# Substitutions in a nanobody designed against a bacterial glycosyltransferase

The target is N-acetylglucosaminyldiphosphoundecaprenol N-acetyl-beta-D-mannosaminyltransferase from Geodermatophilaceae.

Target sequence: MLTSTPHTRVSGFWRSCAQEGRLVTCLADVFATPWQTRPVRVQTVNLQHVHLIATSQQAAEAAMAADLVSADGWPLAYLVRRGGRACARVTGREIVDALLHDPAFAGRRVALLGTRAEVAVAFAEQLARNDVTLAWSHHGDARTWDVADVAREVAVRDCDVVLVALGAPRGEPLGQALTELLPRGLVVGVGGAVEMATGDMPGAPDWVGRLGLEWAYRLVHQPRRLGRRYLVESPRALLLLAQAAHTGS

Starting nanobody, numbered sequentially rather than by an antibody scheme: QWQLVESGGGLVQAGGSLRLSCTASGRISSLLVMGWYRQTAGNEREWVAYIFRTGSTVYADSVKGRFTISRDNAKNTVYLQMNSLKPEDTAVYYCAAKGESGRTPNDVGFSTSWGQGTPVTVSS

Here is the predicted structure of the unmutated complex.
Amino acid sequence: MLTSTPHTRVSGFWRSCAQEGRLVTCLADVFATPWQTRPVRVQTVNLQHVHLIATSQQAAEAAMAADLVSADGWPLAYLVRRGGRACARVTGREIVDALLHDPAFAGRRVALLGTRAEVAVAFAEQLARNDVTLAWSHHGDARTWDVADVAREVAVRDCDVVLVALGAPRGEPLGQALTELLPRGLVVGVGGAVEMATGDMPGAPDWVGRLGLEWAYRLVHQPRRLGRRYLVESPRALLLLAQAAHTGS
Amino acid sequence: QWQLVESGGGLVQAGGSLRLSCTASGRISSLLVMGWYRQTAGNEREWVAYIFRTGSTVYADSVKGRFTISRDNAKNTVYLQMNSLKPEDTAVYYCAAKGESGRTPNDVGFSTSWGQGTPVTVSS
């Protein structure tokens, strides 16, 4: 956070990520990091995160500290690439789907932070079909969690991947703090992807995702929950991102 | 903000033992984790063992059963007892202290301090 204005915070964030080689260019980049021997955090960024980076010092600091950054949606990926930066669309859903279906993850151990206990039970059953263990899950009000206790539970259970299924703005600072305390492992913010994968929340068809319409699909299916986010915060974030793409390649 | 003083390294034959120690000073009350990493030339540091403030211990797979981390709270010192040493254990060992940065209650970050590094050589 080199400035106080929303526009320069957003442009500075993307410039820093590109200069430091932290922008994800494919799904494989996420899993190829050296997470087996040290902690690695991937921040998936959607338009809500752009809004938060512009308006919250804590959110901006957490985003700046991530080891890797991915575009979690076609509008963001498009605008970042139009600004001359290589950046792939890699979503929390794609990361979750890899754990569920890619046999390369057989034998891996996962921790799930957030969402509800019944979602975690269903997720554990699906992971088990791919020989992946949900070794720990932790639910409830994240404001009450002691991050040192969370780090200990993840570490003693030898978790390879930690899925942070908390909504912004709490998930990102928590994920970063957890990464600072862990001995190793991949820490990824996945938002509602676990709920979608287990069928607890309607997931968009693949063509909706390829056309960049997941936000509209979700708004139609959960209008009260997502209305302010998509009708006010996301349009403002999209404008700030477009401005940053034009001025800071 | 912790200062870490390491000792105990050296040269040892394969199958032998060494004990490393690391004494922390500074804001001890904010310390949450102490542990050991190691580094060979041309590679990144790799985690070896942690001990949490609660006493819980965790180990990397490559050292489980051979290495034991422990703590003397009165001296703010952690030890790494390294038994059945192999040539592959040859590295520079670094003590790490992790915890709250301690700026203010409302501006709590997390940080890591590192020791100077202690060479360990295991000859065959």
């Amino acid at each position: 956070m080199l400035t106080s204005t929303p526009h320069t915070r957003v442009s500075g964030f993307w410039r820093s990520c590109a200069q430091e080689g932290r922008l994800v260019t494919c799904l494989a980049d996420v899993f190829a990091t050296p997470w087996q021997t040290r902690p690695v955090r991937v921040q998936t960024v959607n338009l809500q995160h752009v809004h938060l980076i512009a308006t919250s010092q804590q959110a901006a600091e957490a985003a700046m500290a991530a080891d890797l950054v991915s575009a979690d949606g076609w509008p963001l990926a498009y605008l970042v690439r139009r600004g001359g930066r290589a950046c792939a669309r890699v979503t929390g859903r794609e990361i979750v789907d890899a754990l569920l279906h890619d046999p390369a993850f057989a034998g891996r151990r996962v921790a799930l932070l957030g969402t509800r206990a019944e979602v975690a039970v269903a997720f554990a059953e699906q992971l088990a079909r791919n020989d992946v263990t949900l070794a720990w899950s932790h639910h409830g009000d994240a404001r009450t969690w002691d991050v040192a206790d969370v780090a200990r539970e993840v570490a003693v259970r030898d978790c390879d991947v930690v899925l942070v299924a908390l909504g912004a703005p709490r998930g990102e600072p928590l994920g970063q703090a957890l990464t600072e305390l862990l001995p190793r492992g991949l820490v990824v913010g996945v938002g509602g992807a676990v709920e979608m994968a287990t069928g607890d929340m309607p997931g968009a068809p693949d063509w909706v995702g390829r056309l960049g319409l997941e936000w509209a699909y979700r708004l139609v299916h959960q209008p009260r929950r997502l209305g302010r986010r998509y009708l006010v915060e996301s349009p403002r974030a999209l404008l700030l991102l477009a401005q940053a793409a034009h001025t800071g390649s | 903000q912790w200062q870490l003083v390491e000792s105990g390294g050296g040269l040892v034959q394969a199958g032998g033992s060494l004990r490393l120690s690391c004494t922390a000073s500074g804001r001890i009350s904010s310390l949450l984790v102490m542990g050991w990493y190691r580094q060979t030339a041309g590679n990144e540091r790799e985690w070896v063992a942690y001990i949490f403030r609660t006493g819980s211990t965790v180990y990397a797979d490559s050292v489980k059963g051979r290495f034991t981390i422990s703590r003397d709270n009165a001296k703010n010192t952690v030890y790494l007892q390294m038994n059945s040493l192999k040539p592959e254990d040859t590295a520079v060992y670094y003590c790490a202290a992790k915890g709250e940065s301690g700026r203010t209650p409302n501006d709590v970050g997390f940080s890591t301090s590192w020791g100077q590094g202690t060479p360990v050589t295991v000859s065959s």

Every structure and binding effect described here is computed, not measured.

Trial 1. Would the S56N variant bind the target better or worse than the starting design? Prediction: Much worse; modelled binding drops sharply. Ser56, in the binder's CDR2, rests against the target's Arg152, and with asparagine there the complex has no reliable pose. The longer amide may fit poorly beside the arginine, although no dependable structure shows this. Ser56 stays.

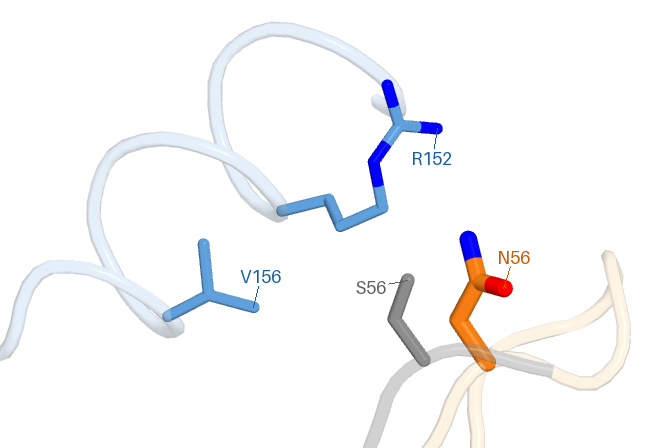
S56N near the target's Arg152 and Val156, with the old side chain gray, the new one orange and target residues blue. Here and below, any dashes link polar atoms that lie close in one sampled model; the description keeps to bonds found in a majority of the models.

Trial 2. Which label fits T54S+G99Y: beneficial, detrimental or neutral? Prediction: Strongly detrimental. The binder's Thr54, in CDR2, also lies against the target's Arg152, while Gly99, in CDR3, has no steady partner. The variant cannot be placed on the target with confidence. Serine removes a methyl group beside the arginine and tyrosine replaces a flexible glycine, but their effects cannot be separated. Neither is kept.

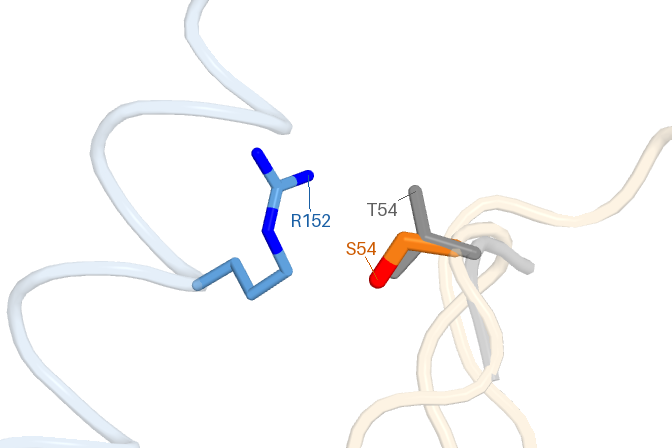
T54S beside the target's Arg152, with the variant overlaid on the earlier pose.

Trial 3. Is complex formation favoured or disfavoured by S30D+L32F? Prediction: Heavily disfavoured. In the binder's CDR1, Ser30 makes no lasting contact, whereas Leu32 sits against the target's Ala148 and Leu181. No convincing arrangement emerges for the variant. A rigid ring might crowd this hydrophobic spot, or the added negative charge might be unwelcome. The starting design remains the best design so far.

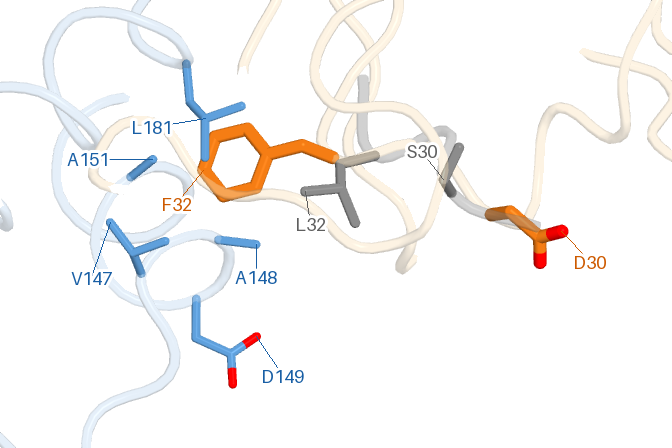
S30D+L32F overlaid on the earlier pose, with the target's Ala148, Asp149 and Leu181.

Trial 4. Does F52L do anything to binding at all? Prediction: Yes, it greatly weakens computed binding. Phe52, in the binder's CDR2, covers Ala151, Arg152 and Ala155 on a target helix, and leucine leaves the pose uncertain. Two alanines and the hydrocarbon stem of an arginine plausibly offer a shallow surface that a flat ring covers better than a branched chain. Phe52 is retained.

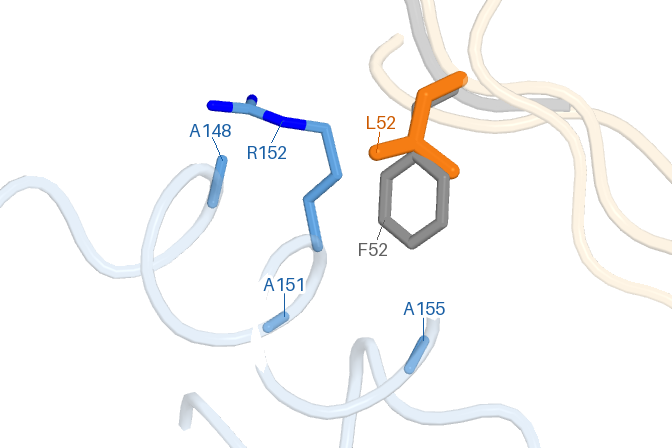
F52L overlaid on the earlier pose, with the target's Ala151, Arg152 and Ala155.

Trial 5. Does K98F make the nanobody a weaker binder? Prediction: Yes, it is expected to be far weaker. Lys98, in the binder's CDR3, hydrogen-bonds to the backbone of the target's Glu180. With phenylalanine, no trustworthy binding mode is found. The site may need lysine's combination of reach, flexibility and positive charge, which a ring cannot supply. Lys98 stays.

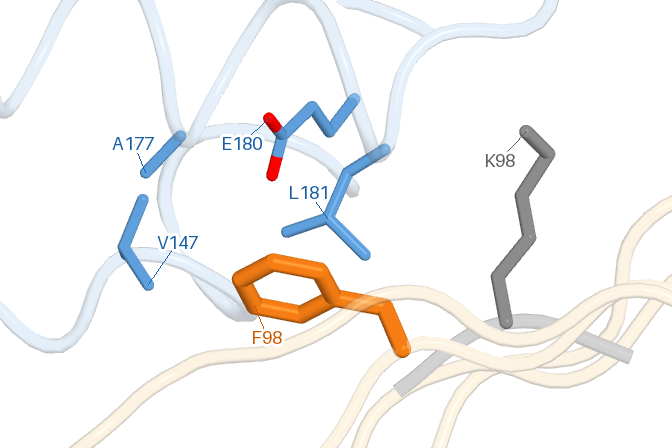
K98F with the target's Val147, Ala177, Glu180 and Leu181.

Trial 6. How does E100Y+V108Y change affinity for the target? Prediction: It probably raises it. Neither Glu100 nor Val108, both in the binder's CDR3, touches the target consistently. Tyr100 now grazes the target's Asp146, Val147 and Ala148, and Tyr108 brushes its Gln58. Meanwhile, binder Trp47 loses contact with target Arg184, and binder Tyr50 loses its hydrogen bond to the backbone of target Leu182. Such light new contacts hardly explain the gain, though removing a negative charge near Asp146 may help. Both substitutions are carried forward.

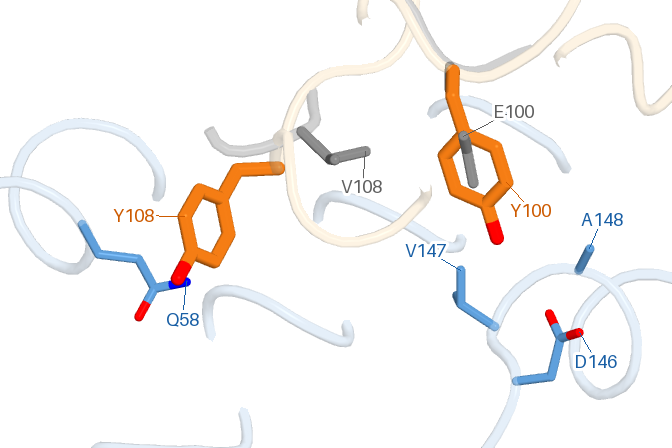
E100Y+V108Y with the target's Gln58, Asp146, Val147 and Ala148.

Trial 7. Suppose you are considering ordering the K98N variant: does it bind better or worse than the best design so far? Prediction: Far worse; computed binding falls steeply. The binder's Asn98 keeps the hydrogen bond that lysine makes to the backbone of target Glu180. Framework residues Tyr37, Glu44 and Glu46 even gain contacts with the target's Pro183, Pro34 and Thr37, respectively. The contacts therefore do not explain the loss, which suggests that lysine's charge or length matters beyond the bond itself. The substitution is dropped.

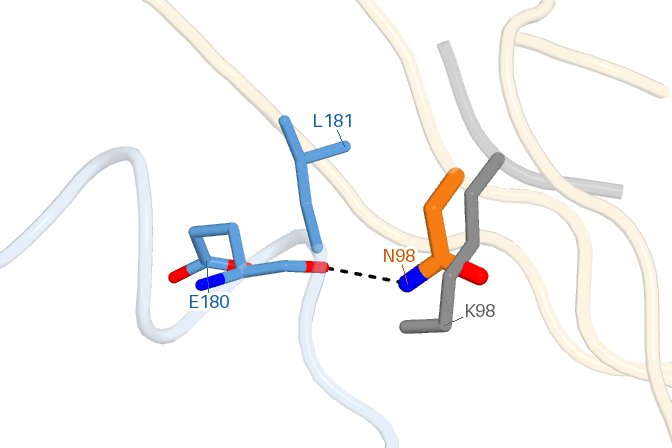
K98N beside the target's Glu180 and Leu181.

Trial 8. Is S56W beneficial, detrimental or neutral? Prediction: Detrimental, by a wide margin. The binder's small Ser56 fits against the target's Arg152, whereas the tryptophan variant has no well-defined pose. Bulk may contribute, but the much smaller asparagine also fares badly, so serine's particular shape or hydroxyl could matter too. Ser56 remains.

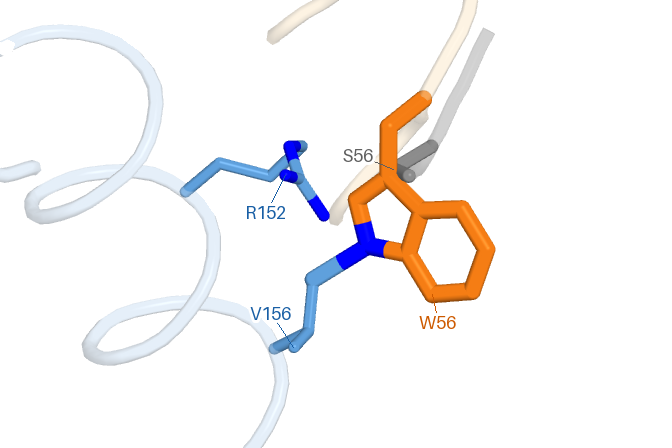
S56W with the target's Arg152 and Val156.

Trial 9. Does Y50I+S56Y favour or disfavour formation of the complex? Prediction: It disfavours it. In the binder's CDR2, Tyr50 lies against the target's Leu182 and Pro183, while Ile50 reaches only Pro183. Tyr56 keeps serine's contact with target Arg152 and adds Val156, but binder Thr54 loses touch with that arginine. New contacts from framework Glu46 and Trp47 to target Thr37 do not rescue the variant. A large residue at position 56 can thus be accommodated, and the cost may come from either reduced coverage of the target loop or rearrangement around Arg152. Neither substitution is kept.

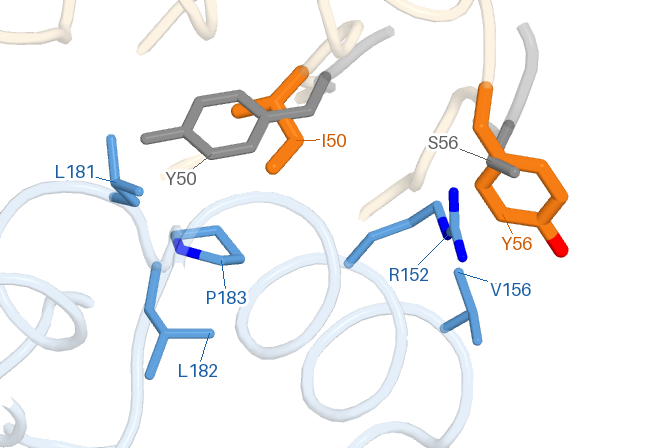
Y50I+S56Y with the target's Arg152, Val156, Leu182 and Pro183.

Trial 10. Does D107Y have any effect on binding? Prediction: Yes, it strengthens modelled binding. Asp107, in the binder's CDR3, has no steady partner. Tyr107 hydrogen-bonds to the backbone of the target's Ala142 and nestles against its Val147, Pro173 and Leu174. Tyrosine seems suited here because its ring can cover a hydrophobic patch while its hydroxyl can meet a polar backbone group. In the framework, Glu46 gains contact with target Thr37, and Trp47 forms a backbone hydrogen bond to that threonine and touches target Arg184 again. D107Y joins the best design so far.

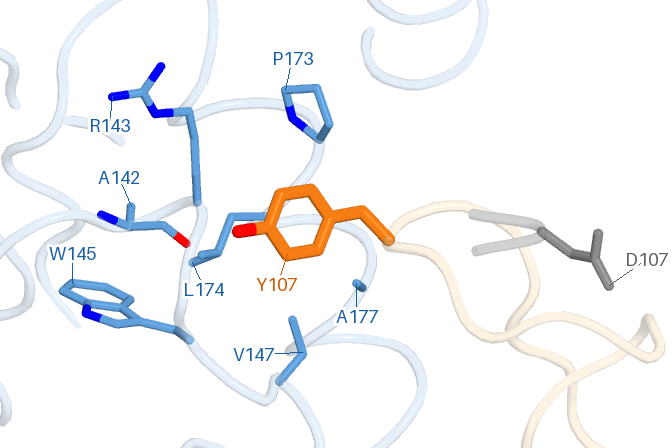
D107Y with the target's Ala142, Val147, Pro173 and Leu174, the earlier binder overlaid on the variant's pose.

Trial 11. Does T54M+Y108N+F110M make this a weaker binder? Prediction: No, expected binding is about the same. The binder's Met54 only skims target Arg152, where threonine sits closely. Asn108 still touches target Gln58 but lacks the hydrogen bond to it, and the contact with Pro173, that Tyr108 now makes. Met110 keeps Phe110's contacts with the target's Ala177, Glu180 and Leu181, losing Val147. Elsewhere, binder Tyr107 picks up target Ala177, and binder Glu46 leaves target Thr37. Methionine may be an adequate hydrophobic stand-in, although opposing effects could also cancel. The best design so far is unchanged.

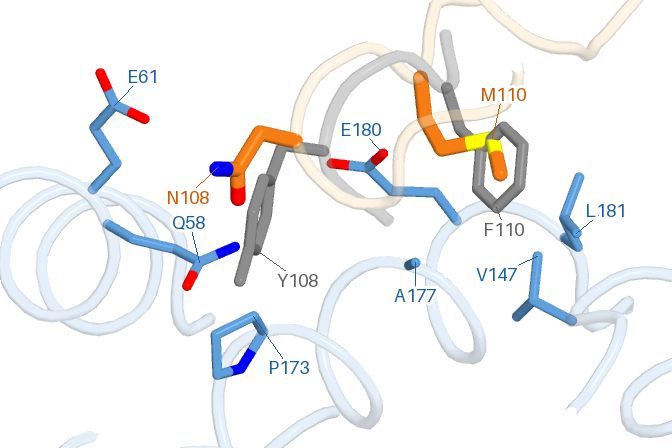
Y108N+F110M with the target's Gln58, Val147, Pro173, Ala177, Glu180 and Leu181.

Trial 12. What does Y50T+F52D+Y107D do to affinity? Prediction: It probably lowers it a great deal. The binder gives up three rings: Tyr50 on the target's Leu182 and Pro183, Phe52 on the helix around Arg152, and Tyr107 on Val147, Pro173 and Leu174. No credible pose remains. Placing aspartates against largely nonpolar surfaces is likely to be costly, but no single substitution can be blamed. All three are discarded.

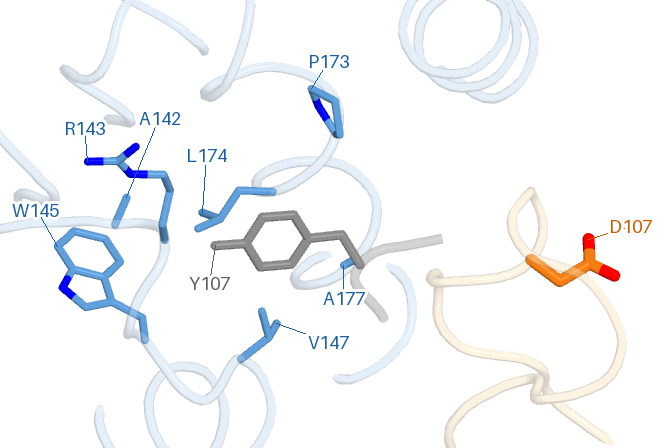
Y107D overlaid on the earlier pose, with the target's Ala142, Val147, Pro173 and Leu174.

Trial 13. Would G99Y+S101D+G109Y bind better or worse than the best design so far? Prediction: Better; computed binding improves. All three positions lie in the binder's CDR3. Gly109 has no steady contact, but Tyr109 hydrogen-bonds to the target's Glu61. Tyr99 loses glycine's faint touch on target Leu181, and neither serine nor aspartate at 101 engages the target. Binder Tyr108 gains target Leu174, while binder Leu32 leaves Leu181 and framework Glu46 and Trp47 lose their links to target Thr37. The bond to Glu61 is a plausible contributor, though replacing two glycines may also stiffen the loop. G99Y, part of the losing pair in trial 2, is at least tolerated in this setting. All three are carried forward.

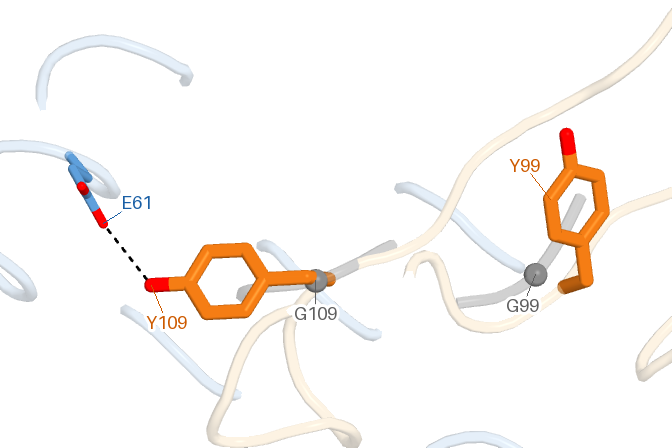
G99Y+G109Y with the target's Glu61.

Trial 14. Should F52S+F110H be labelled beneficial, detrimental or neutral? Prediction: Severely detrimental. The binder's Phe52 covers the target's Ala151, Arg152 and Ala155, and Phe110 rests on its Ala177 and Leu181. With more polar residues at both positions, the nanobody's placement becomes unreliable. Lost hydrophobic coverage is a likely cause. Since changing Phe52 alone is damaging in trial 4, the role of His110 remains unclear. Both phenylalanines stay.

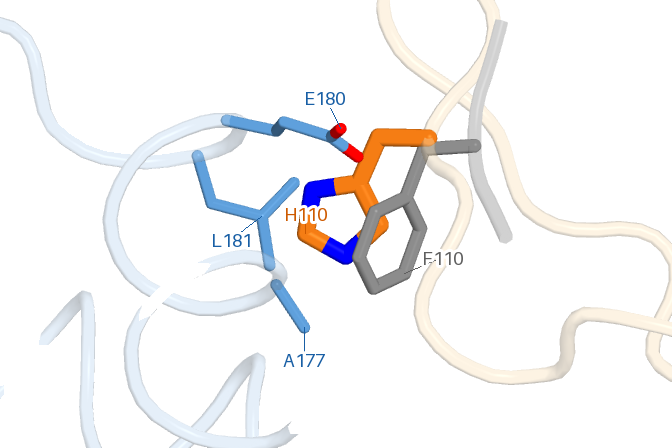
F110H overlaid on the earlier pose, with the target's Ala177, Glu180 and Leu181.

Trial 15. Is association with the target favoured or disfavoured by Y50W+F52N+Y100R? Prediction: Strongly disfavoured. The binder's Trp50 keeps target Pro183, loses Leu182, reaches Arg152 and Ala155, and hydrogen-bonds to the backbone of Leu181. Asn52 retains only Arg152 of phenylalanine's partners, and binder Thr54 loses that arginine. Arg100 merely grazes target Val147, whereas Tyr100 now hydrogen-bonds to target Asp146. Added contacts from binder Leu32 and Lys98 to target Leu181 and Glu180, respectively, do not compensate. Losing Phe52 again fits the result, though the other substitutions may share responsibility. None is kept.

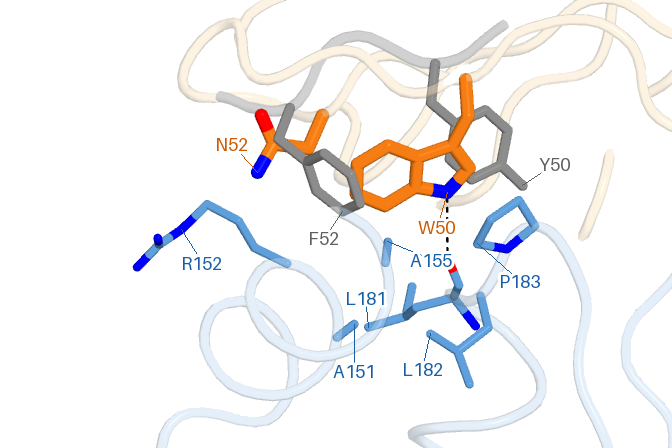
Y50W+F52N with the target's Ala151, Arg152, Ala155, Leu181, Leu182 and Pro183.

The best design overall comes from trial 13 and carries G99Y+E100Y+S101D+D107Y+V108Y+G109Y, all in CDR3. It is predicted to bind far better than the starting nanobody, with a confidently modelled interface.

Final sequence: QWQLVESGGGLVQAGGSLRLSCTASGRISSLLVMGWYRQTAGNEREWVAYIFRTGSTVYADSVKGRFTISRDNAKNTVYLQMNSLKPEDTAVYYCAAKYYDGRTPNYYYFSTSWGQGTPVTVSS

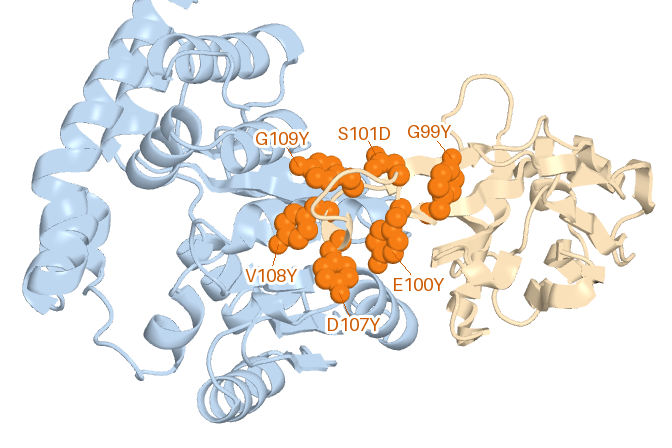
The whole final complex, with the target pale blue, the binder pale orange and side chains that differ from the start as orange spheres.

For this target, the predictions favour preserving the binder's CDR2 face. The clearest needs there are phenylalanine at 52, over the target's Ala151, Arg152 and Ala155, and serine at 56, beside Arg152. Binder Thr54 and Val58 meet the same helix, while Tyr50 and framework Trp47 cover the target loop from Leu182 to Arg184. Framework Glu44 and Lys64 form salt bridges with the target's Arg38 and Asp158, respectively, though no trial tests them.

In CDR3, the predictions favour lysine at 98, against the backbone of target Glu180, and a hydrophobic residue at 110, phenylalanine or possibly methionine, over target Ala177 and Leu181. Every gain involves tyrosines at previously unengaged positions: Tyr100 ends up bonded to target Asp146, Tyr109 bonded to target Glu61, and Tyr108 against target Pro173, Leu174 and Ala177. Only Tyr107 is shown to help on its own, although its earlier contacts do not appear in the final modelled interface.

The predictions argue against smaller or polar residues at binder position 52, asparagine or tryptophan at 56, and phenylalanine or asparagine at 98. They also caution against trading established aromatic contacts for small or charged side chains, and against assuming that a preserved hydrogen bond means preserved binding.